The target is a GmrSD restriction endonuclease N-terminal domain-containing protein from Pseudomonadota, possibly just one domain of it. Its binding site joins a strand, a loop and a short helix to a second helical patch bearing alanines, a leucine and two arginines.

Target sequence: MPIPPPLLKGTLHDYQIGHLVDIPPPGPAVPAERRLLNLTLPPWQRPEVWTQAQKRRFVEGIFLGLGCGQYVVNGSDWEPDGQPKPMSAWLLDGQQRISALRDFLAGDLVVFDDVCFPSMPAADQLRFKRRPFQCFELDYTIDENALMELYDRLNFSGTPHTAEQRVLPSPSIQKEARHD

We start from this 76-residue minibinder: MTLEELEAEAQRLYREQKEFDRAVNDFIDRVFASEGKEADSPKLQAANEGDEEFHRLQDRYFAAEKRYKRAKHAAQ

A model of the two together, with the target as the first chain:
């Protein structure tokens, strides 16, 4: 059996954390439960599973210079009338880290025991939002099965490192995985 | 535009947005280091306006890079 072609075809962008909140969503309007900052969650994306402790550790790591890593999105494209095409800007990897950032930026997450983003000096808020968070943007595709496979490989191949990561999937999710 | 011209434009905009990013960082460091972590409203406004202009320049770079990659892919 020949080696398949790469799944990850696209462009790596040197975005900053603030890009997620200061740039309007490039995709279609979606219900609030499918919105994560300026990105769109696929309808089959798994639930947020990080505990508060895991979220704090990630954001503290940013302050400590460990970086955000990168996130992966489907590309965006538009119809001739300017309407965004389906699946534009779907988030494929980084949901937990971006959820932690959403909570921290909103003031719903406290780090180092007493640091709350909205209470930080304005200069420090701006410095935080200017920290790197690279985005790998796939070339736009409507091949939903390819997006699902890429999502599984990016998220399933991640190695759990703590007991808090042992959140059981829903019965319907477990049932679908066994049938594939 | 030729593939070489598209590449050159993307490279130029890349350098410009990196230089502007550095200038915004330098401004923030100079202004807020001497006055602690809180600056008066005009200096904070200037920092935010600089950051917004950087993002507009970066968007121009990303658009140019996208045009180049599309042209390169079509040539293959």
């Amino acid at each position: 059996m020949p080696i398949p072609p790469p799944l990850l075809k696209g462009t790596l962008h040197d975005y900053q954390i603030g890009h997620l909140v200061d740039i309007p969503p490039p995709g279609p309007a979606v219900p609030a439960e499918r919105r994560l900052l300026n990105l769109t969650l696929p309808p089959w994306q798994r639930p947020e599973v990080w505990t508060q402790a895991q979220k704090r550790r990630f954001v503290e790591g940013i302050f400590l210079g460990l970086g955000c890593g990168q996130y992966v999105v489907n590309g965006s494209d538009w119809e001739p009338d300017g309407q965004p095409k389906p699946m534009s800007a779907w988030l494929l990897d980084g949901q937990q880290r971006i959820s932690a950032l959403r909570d921290f930026l909103a003031g719903d997450l406290v780090v180092f025991d007493d640091v709350c983003f909205p209470s930080m000096p304005a200069a420090d808020q701006l410095r935080f939002k200017r920290r790197p968070f690279q985005c790998f943007e796939l070339d736009y595709t409507i091949d939903e099965n390819a997006l699902m496979e890429l999502y599984d490989r990016l998220n399933f191949s991640g190695t759990p490192h703590t007991a808090e990561q042992r959140v059981l999937p829903s019965p319907s999710i477990q049932k679908e995985a066994r049938h594939d | 535009m030729t593939l070489e011209e598209l590449e050159a434009e993307a490279q130029r905009l890349y350098r410009e947005q990196k230089e502007f990013d550095r200038a915004v960082n330098d401004f923030i460091d100079r202004v807020f280091a001497s006055e602690g972590k809180e600056a008066d409203s005009p200096k904070l406004q200037a920092a935010n306006e600089g950051d917004e202009e950087f993002h507009r320049l970066q968007d121009r770079y990303f658009a140019a890079e996208k045009r180049y990659k599309r042209a390169k892919h079509a040539a293959q």

All structures and binding outcomes here are model predictions, and experiments might show something different. Each candidate is made from the best design so far.

The first candidate carries A33D, E38L and R70N, replacing residues that only graze target Arg127, Ala122 and Asp77, respectively. Is predicted binding gained or reduced? Reduced, sharply, and the binder cannot be placed with confidence. Such faint original contacts do not explain the loss.

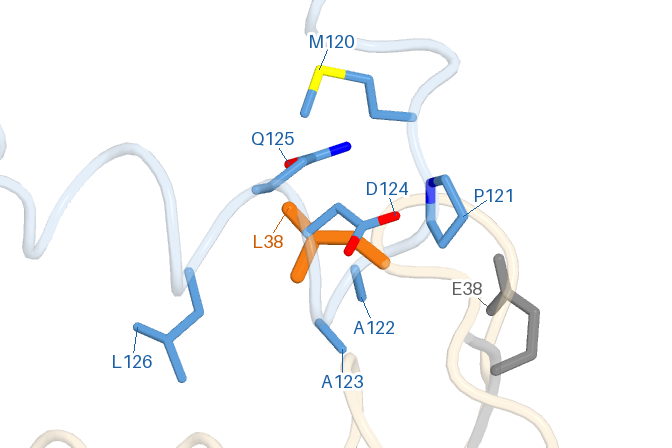
E38L overlaid on the earlier pose near target Pro121, Ala122 and Ala123, with the old side chain gray, the new one orange and target residues blue. Throughout, dashed lines are the polar contacts of just the one model drawn; the description keeps to bonds found in a majority of the models.

Binder Val24 rests against target Arg130, while binder Lys66 brushes target Ser76 and Trp78. Is the interaction likely to be reinforced by V24S with K66N? No, likely badly undermined, with no dependable pose. Losing a nonpolar contact with the arginine may matter, though the two mutations are not separated.

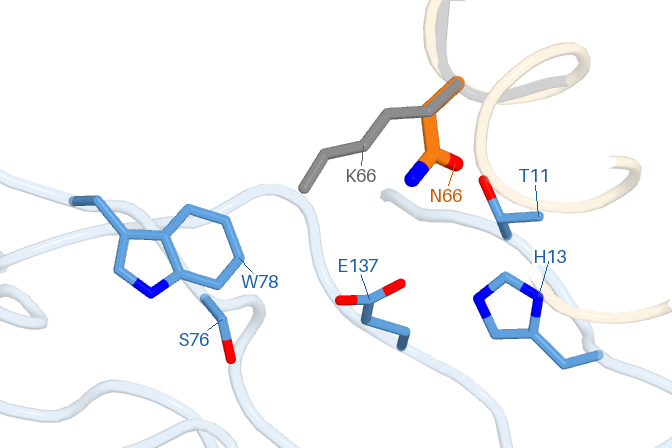
K66N overlaid on the earlier pose near target Ser76, Trp78 and Glu137.

V24L and N25S alter two neighbors of target Arg130: the valine lies against it and the asparagine hydrogen-bonds to it. Which way does affinity shift? Neither way; it is likely unchanged, so we keep the start. Leucine preserves the packing and serine the hydrogen bond, which may explain the tie.

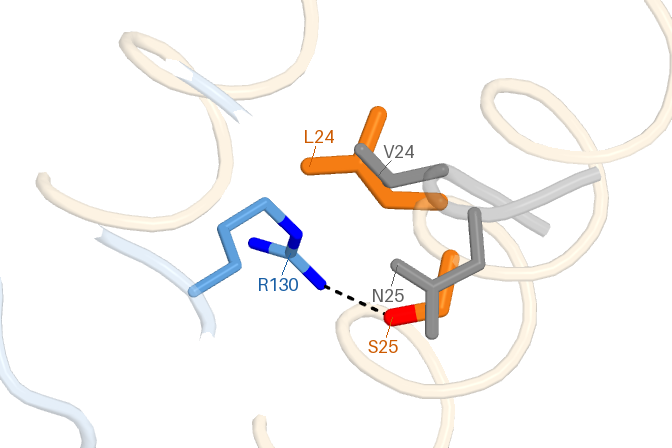
V24L and N25S beside target Arg130.

Take V24D alone, again replacing the valine against target Arg130. Can you tell me whether this candidate binds more tightly or more loosely? Far more loosely, by prediction, and without a reliable pose. An acid beside arginine sounds attractive, but this position appears to need nonpolar contact, probably with the arginine's hydrocarbon stem.

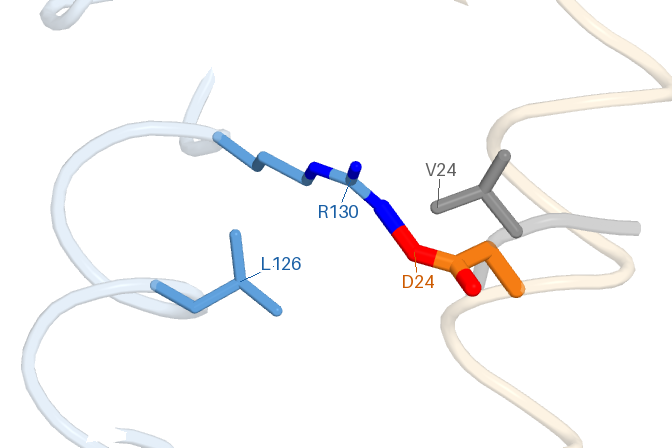
V24D beside target Leu126 and Arg130.

Binder Ile28 nestles against target Leu126 and Arg127. After I28D, how well does the binder bind? Probably much less well, and no convincing complex forms. Aspartate likely removes hydrophobic packing while burying a charge that prefers water.

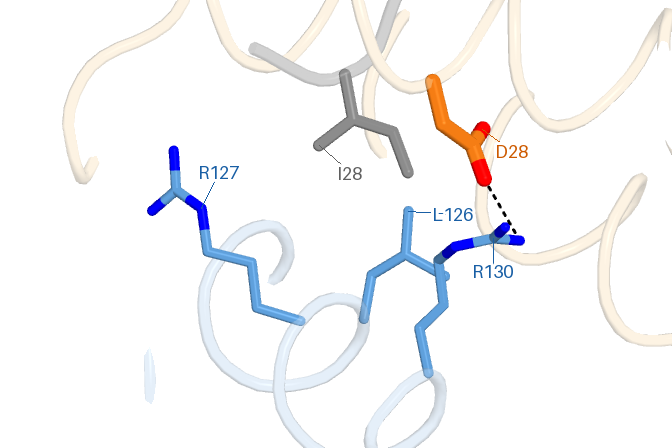
I28D among target Leu126, Arg127 and Arg130.

Now combine Q17Y, V24L and A47Y. The glutamine has no steady partner, the valine meets target Arg130, and the alanine scarcely reaches target Leu126. What outcome do you expect? Binding is likely improved, and all three mutations carry forward. Binder Tyr17 hydrogen-bonds to target Asp14, and the leucine keeps the valine's contact. Binder Tyr47 covers target Leu126 and Arg130, hydrogen-bonding to the latter. Either tyrosine may help by reaching farther than its predecessor, but no single mutation can take the credit.

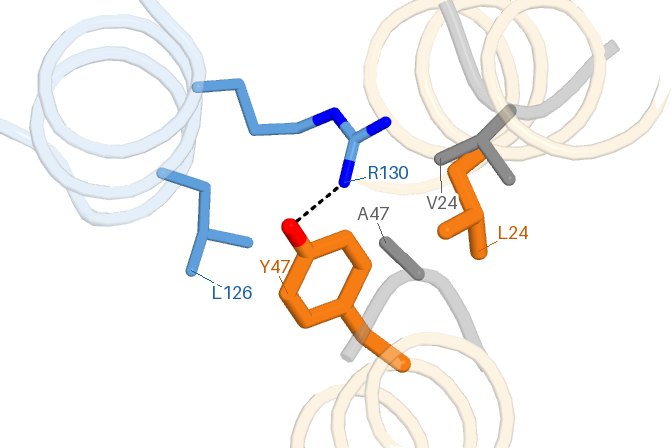
A47Y and V24L beside target Leu126 and Arg130.

Binder Asp21 forms a salt bridge with target Arg130 and a hydrogen bond with target Gln16, which binder Phe54 also touches. Is predicted binding gained or reduced with D21Q and F54S? Greatly reduced, leaving the pose uncertain. Glutamine lacks the charge and serine lacks the ring, so either loss could be responsible.

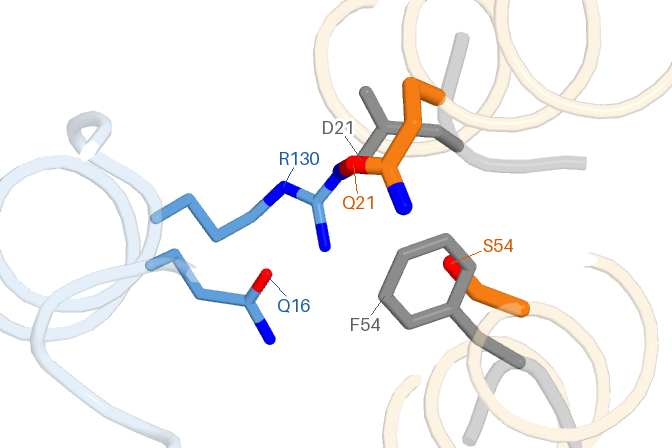
D21Q and F54S near target Gln16 and Arg130.

Binder Leu24 leans on target Arg130, and Gly36, in the binder's loop, skims target Pro121 and Ala122. Are L24N and G36W likely to reinforce the interaction? No, they likely undermine it severely, and no trustworthy pose emerges. Asparagine fits the pattern of small polar residues faring poorly at position 24, although replacing a flexible glycine could also strain the loop.

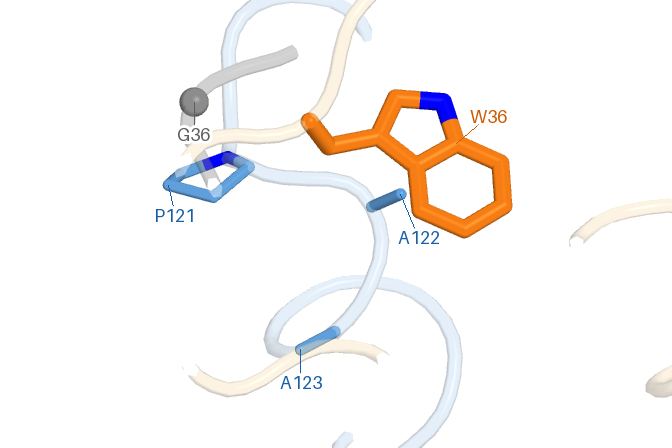
G36W overlaid on the earlier pose near target Pro121, Ala122 and Ala123.

Consider D21E, I28L and D29Q. The two aspartates pair with target Arg130 and Arg127, respectively, and the isoleucine contacts target Ala123, Leu126 and Arg127. In which direction does affinity move? Downward; it likely drops steeply, with no credible placement. Even conservative mutations change reach, branching or charge, and this patch may not tolerate all three changes together.

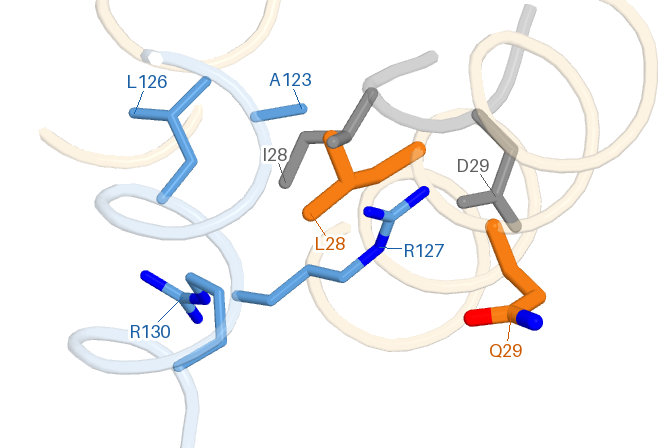
I28L and D29Q near target Ala123, Leu126 and Arg127.

F32I replaces a ring that lies against target Ala122, Ala123 and Leu126. Would you say this candidate binds more tightly or more loosely than the best design so far? More tightly, as modelled, so the mutation stays. The pose shifts, and binder Ile32 meets target Ala123 and Arg127. Binder Tyr14 and Lys18 take over from binder Tyr17 in hydrogen-bonding to target Asp14. A smaller hydrophobic side chain plausibly lets the helix settle better.

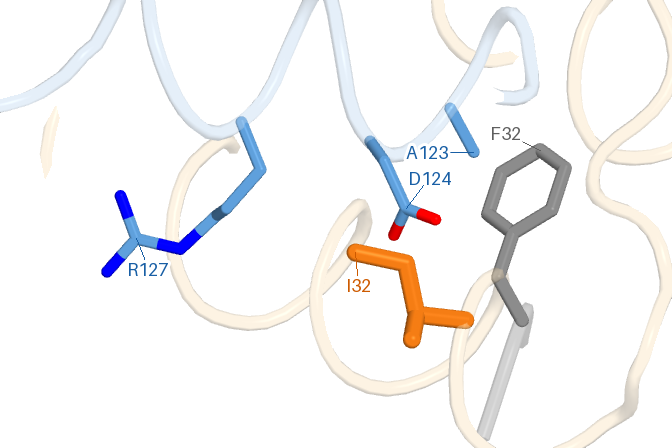
F32I near target Ala123, Asp124 and Arg127, with the old binder overlaid on the new pose.

Next come N25D, I28Q and K37S. The asparagine hydrogen-bonds to target Arg130, the isoleucine touches target Ala123 and Arg127, and the loop lysine forms a salt bridge with target Asp124. How well does this candidate bind? Probably far less well than before, and its pose is unresolved. Giving up both a hydrophobic contact and a charge pair is a plausible cause.

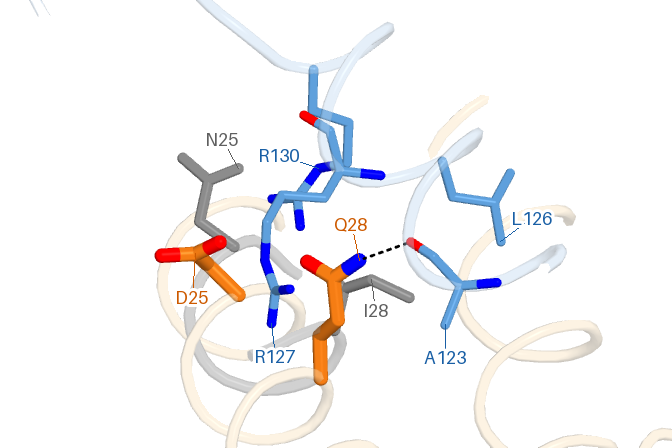
I28Q and N25D near target Ala123, Arg127 and Arg130.

Binder Leu24 and Asp51 meet target Arg130, by packing and a salt bridge respectively, while binder Ile32 touches target Ala123 and Arg127. What is the expected outcome of L24Y, I32R and D51P? Binding is likely heavily impaired, with no secure pose. Proline removes the salt bridge and may disrupt the second helix, while the new arginine could repel target Arg127.

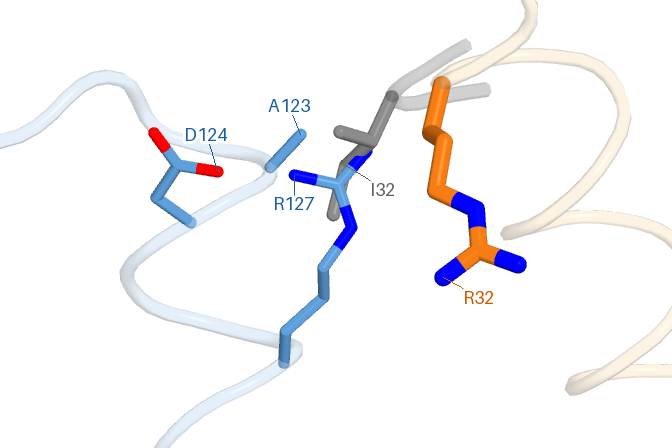
I32R beside target Ala123, Asp124 and Arg127.

D21N, L24Y and Y47A all replace residues contacting target Arg130. Is computed binding gained or reduced? Reduced. Binder Tyr24 still lies against that arginine, but binder Asn21 hardly reaches it, and binder Ala47 only brushes target Leu126. Binder Asn25 also loses its hydrogen bond. A less complete enclosure of the arginine, including the missing salt bridge, may account for the decline.

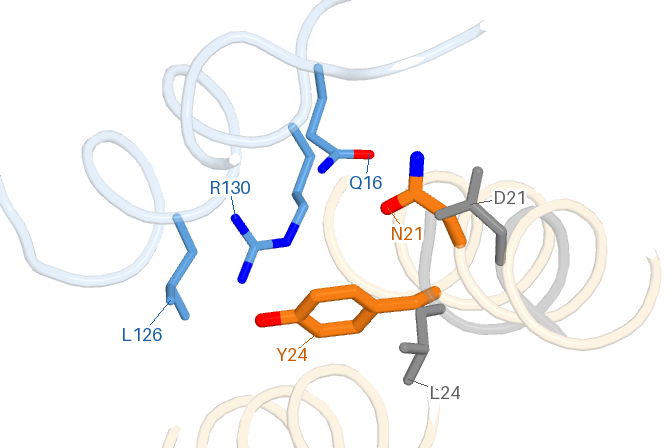
D21N and L24Y near target Gln16, Leu126 and Arg130.

Binder Tyr47 covers target Leu126 and Arg130, whereas binder Glu65 merely grazes target Thr11 and His13. Is the interaction likely to be reinforced by Y47A with E65F? Yes, likely greatly reinforced, and both mutations carry forward. The alanine gives up most of the tyrosine's contacts, but binder Phe65 now presses against target Thr11. Binder Tyr17 regains its hydrogen bond to target Asp14, and binder Lys18 its salt bridge there. The new ring may suit threonine's methyl group better than glutamate does, though its contribution is not isolated.

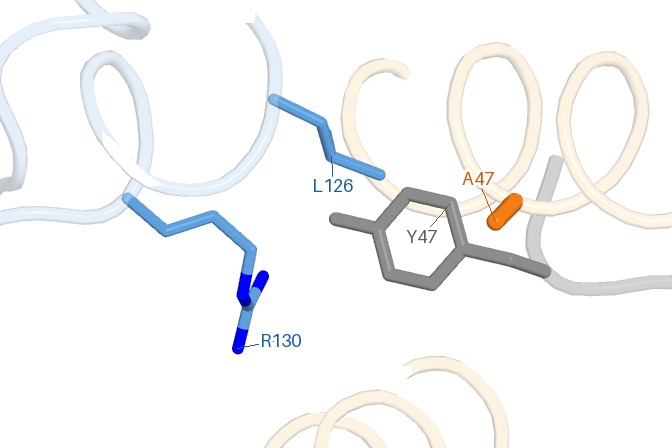
Y47A beside target Leu126 and Arg130.

E52K, H55N and D59R lie along the binder's second helix. The glutamate sits near the like-charged target Asp22, the histidine spans target Gln16, Gly18, His19, Asp22 and Ile23, and the aspartate hydrogen-bonds to target Tyr15 and His19. Which way do you predict affinity shifts? Downward; it likely falls a long way. The lysine finds no steady partner, while the asparagine and arginine touch only target Ile23. Lost packing and hydrogen bonds seem to outweigh any relief of repulsion.

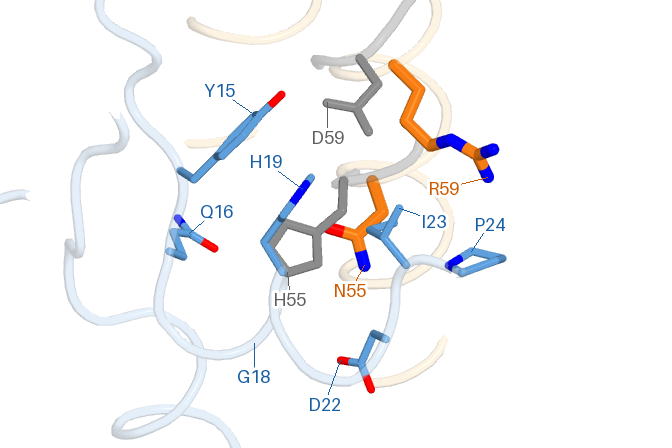
H55N and D59R near target Tyr15, His19, Asp22 and Ile23.

I32W and H55N replace the isoleucine against target Ala123 and Arg127 and that same broadly connected histidine. Does this candidate bind more tightly or more loosely than the best design so far? Much more loosely, the prediction says. Binder Trp32 touches target Ala123, Asp124 and Arg127, while binder Asn55 keeps only target His19 and Ile23. Both candidates containing H55N fare badly, which casts suspicion on it, but tryptophan's bulk may also hurt.

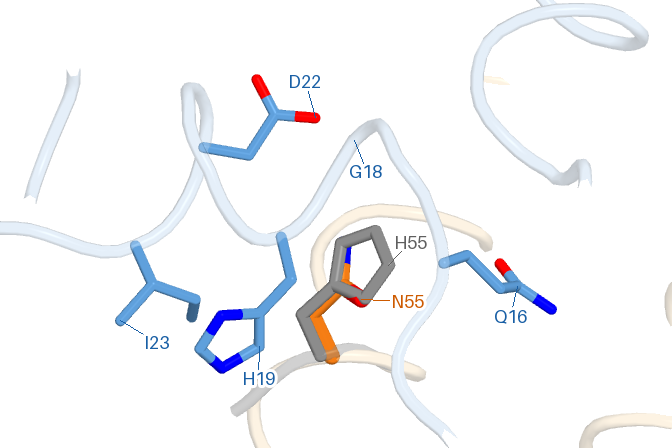
H55N near target Gln16, His19, Asp22 and Ile23.

The best design overall carries Q17Y, V24L, F32I and E65F, with position 47 back to alanine. It is predicted to bind far better than the start, with a confidently modelled interface.

Its sequence: MTLEELEAEAQRLYREYKEFDRALNDFIDRVIASEGKEADSPKLQAANEGDEEFHRLQDRYFAAFKRYKRAKHAAQ

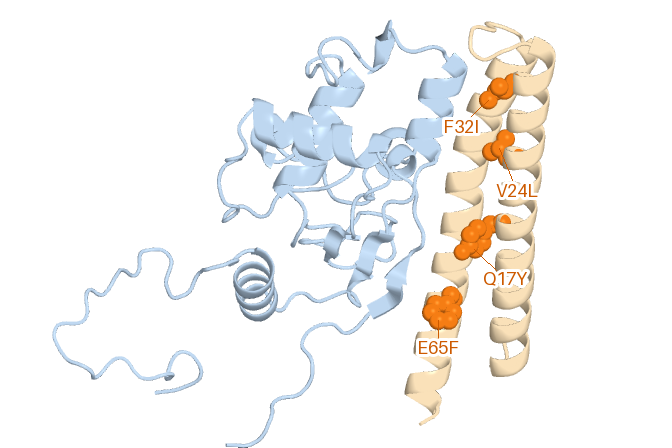
The final complex, with the target pale blue, the binder pale orange and side chains that differ from the start as orange spheres.

What, then, does this target want? Around target Arg130, the predictions favor acids at binder positions 21 and 51, a hydrogen-bonding group at 25, and valine or leucine at 24. Against target Ala123, Leu126 and Arg127, they favor isoleucines at binder positions 28 and 32, with binder Lys37 pairing with target Asp124 nearby.

Across the rest of the site, the favored design sets Tyr17, Lys18 and Gln58 against target Asp14, and its His55 and Asp59 around target His19. Its Phe62 and Phe65 cover the target strand, while its Lys66 and Lys69 pair with target Glu137 and Asp139. Many of these preferences rest on modelled contacts or grouped mutations.

The clearest predicted liability is aspartate at binder position 24 or 28. Other small polar residues there, proline within the second helix, and loss of binder Asp21 or His55 also look risky. Even beside arginines, the predictions favor keeping nonpolar packing alongside the salt bridges.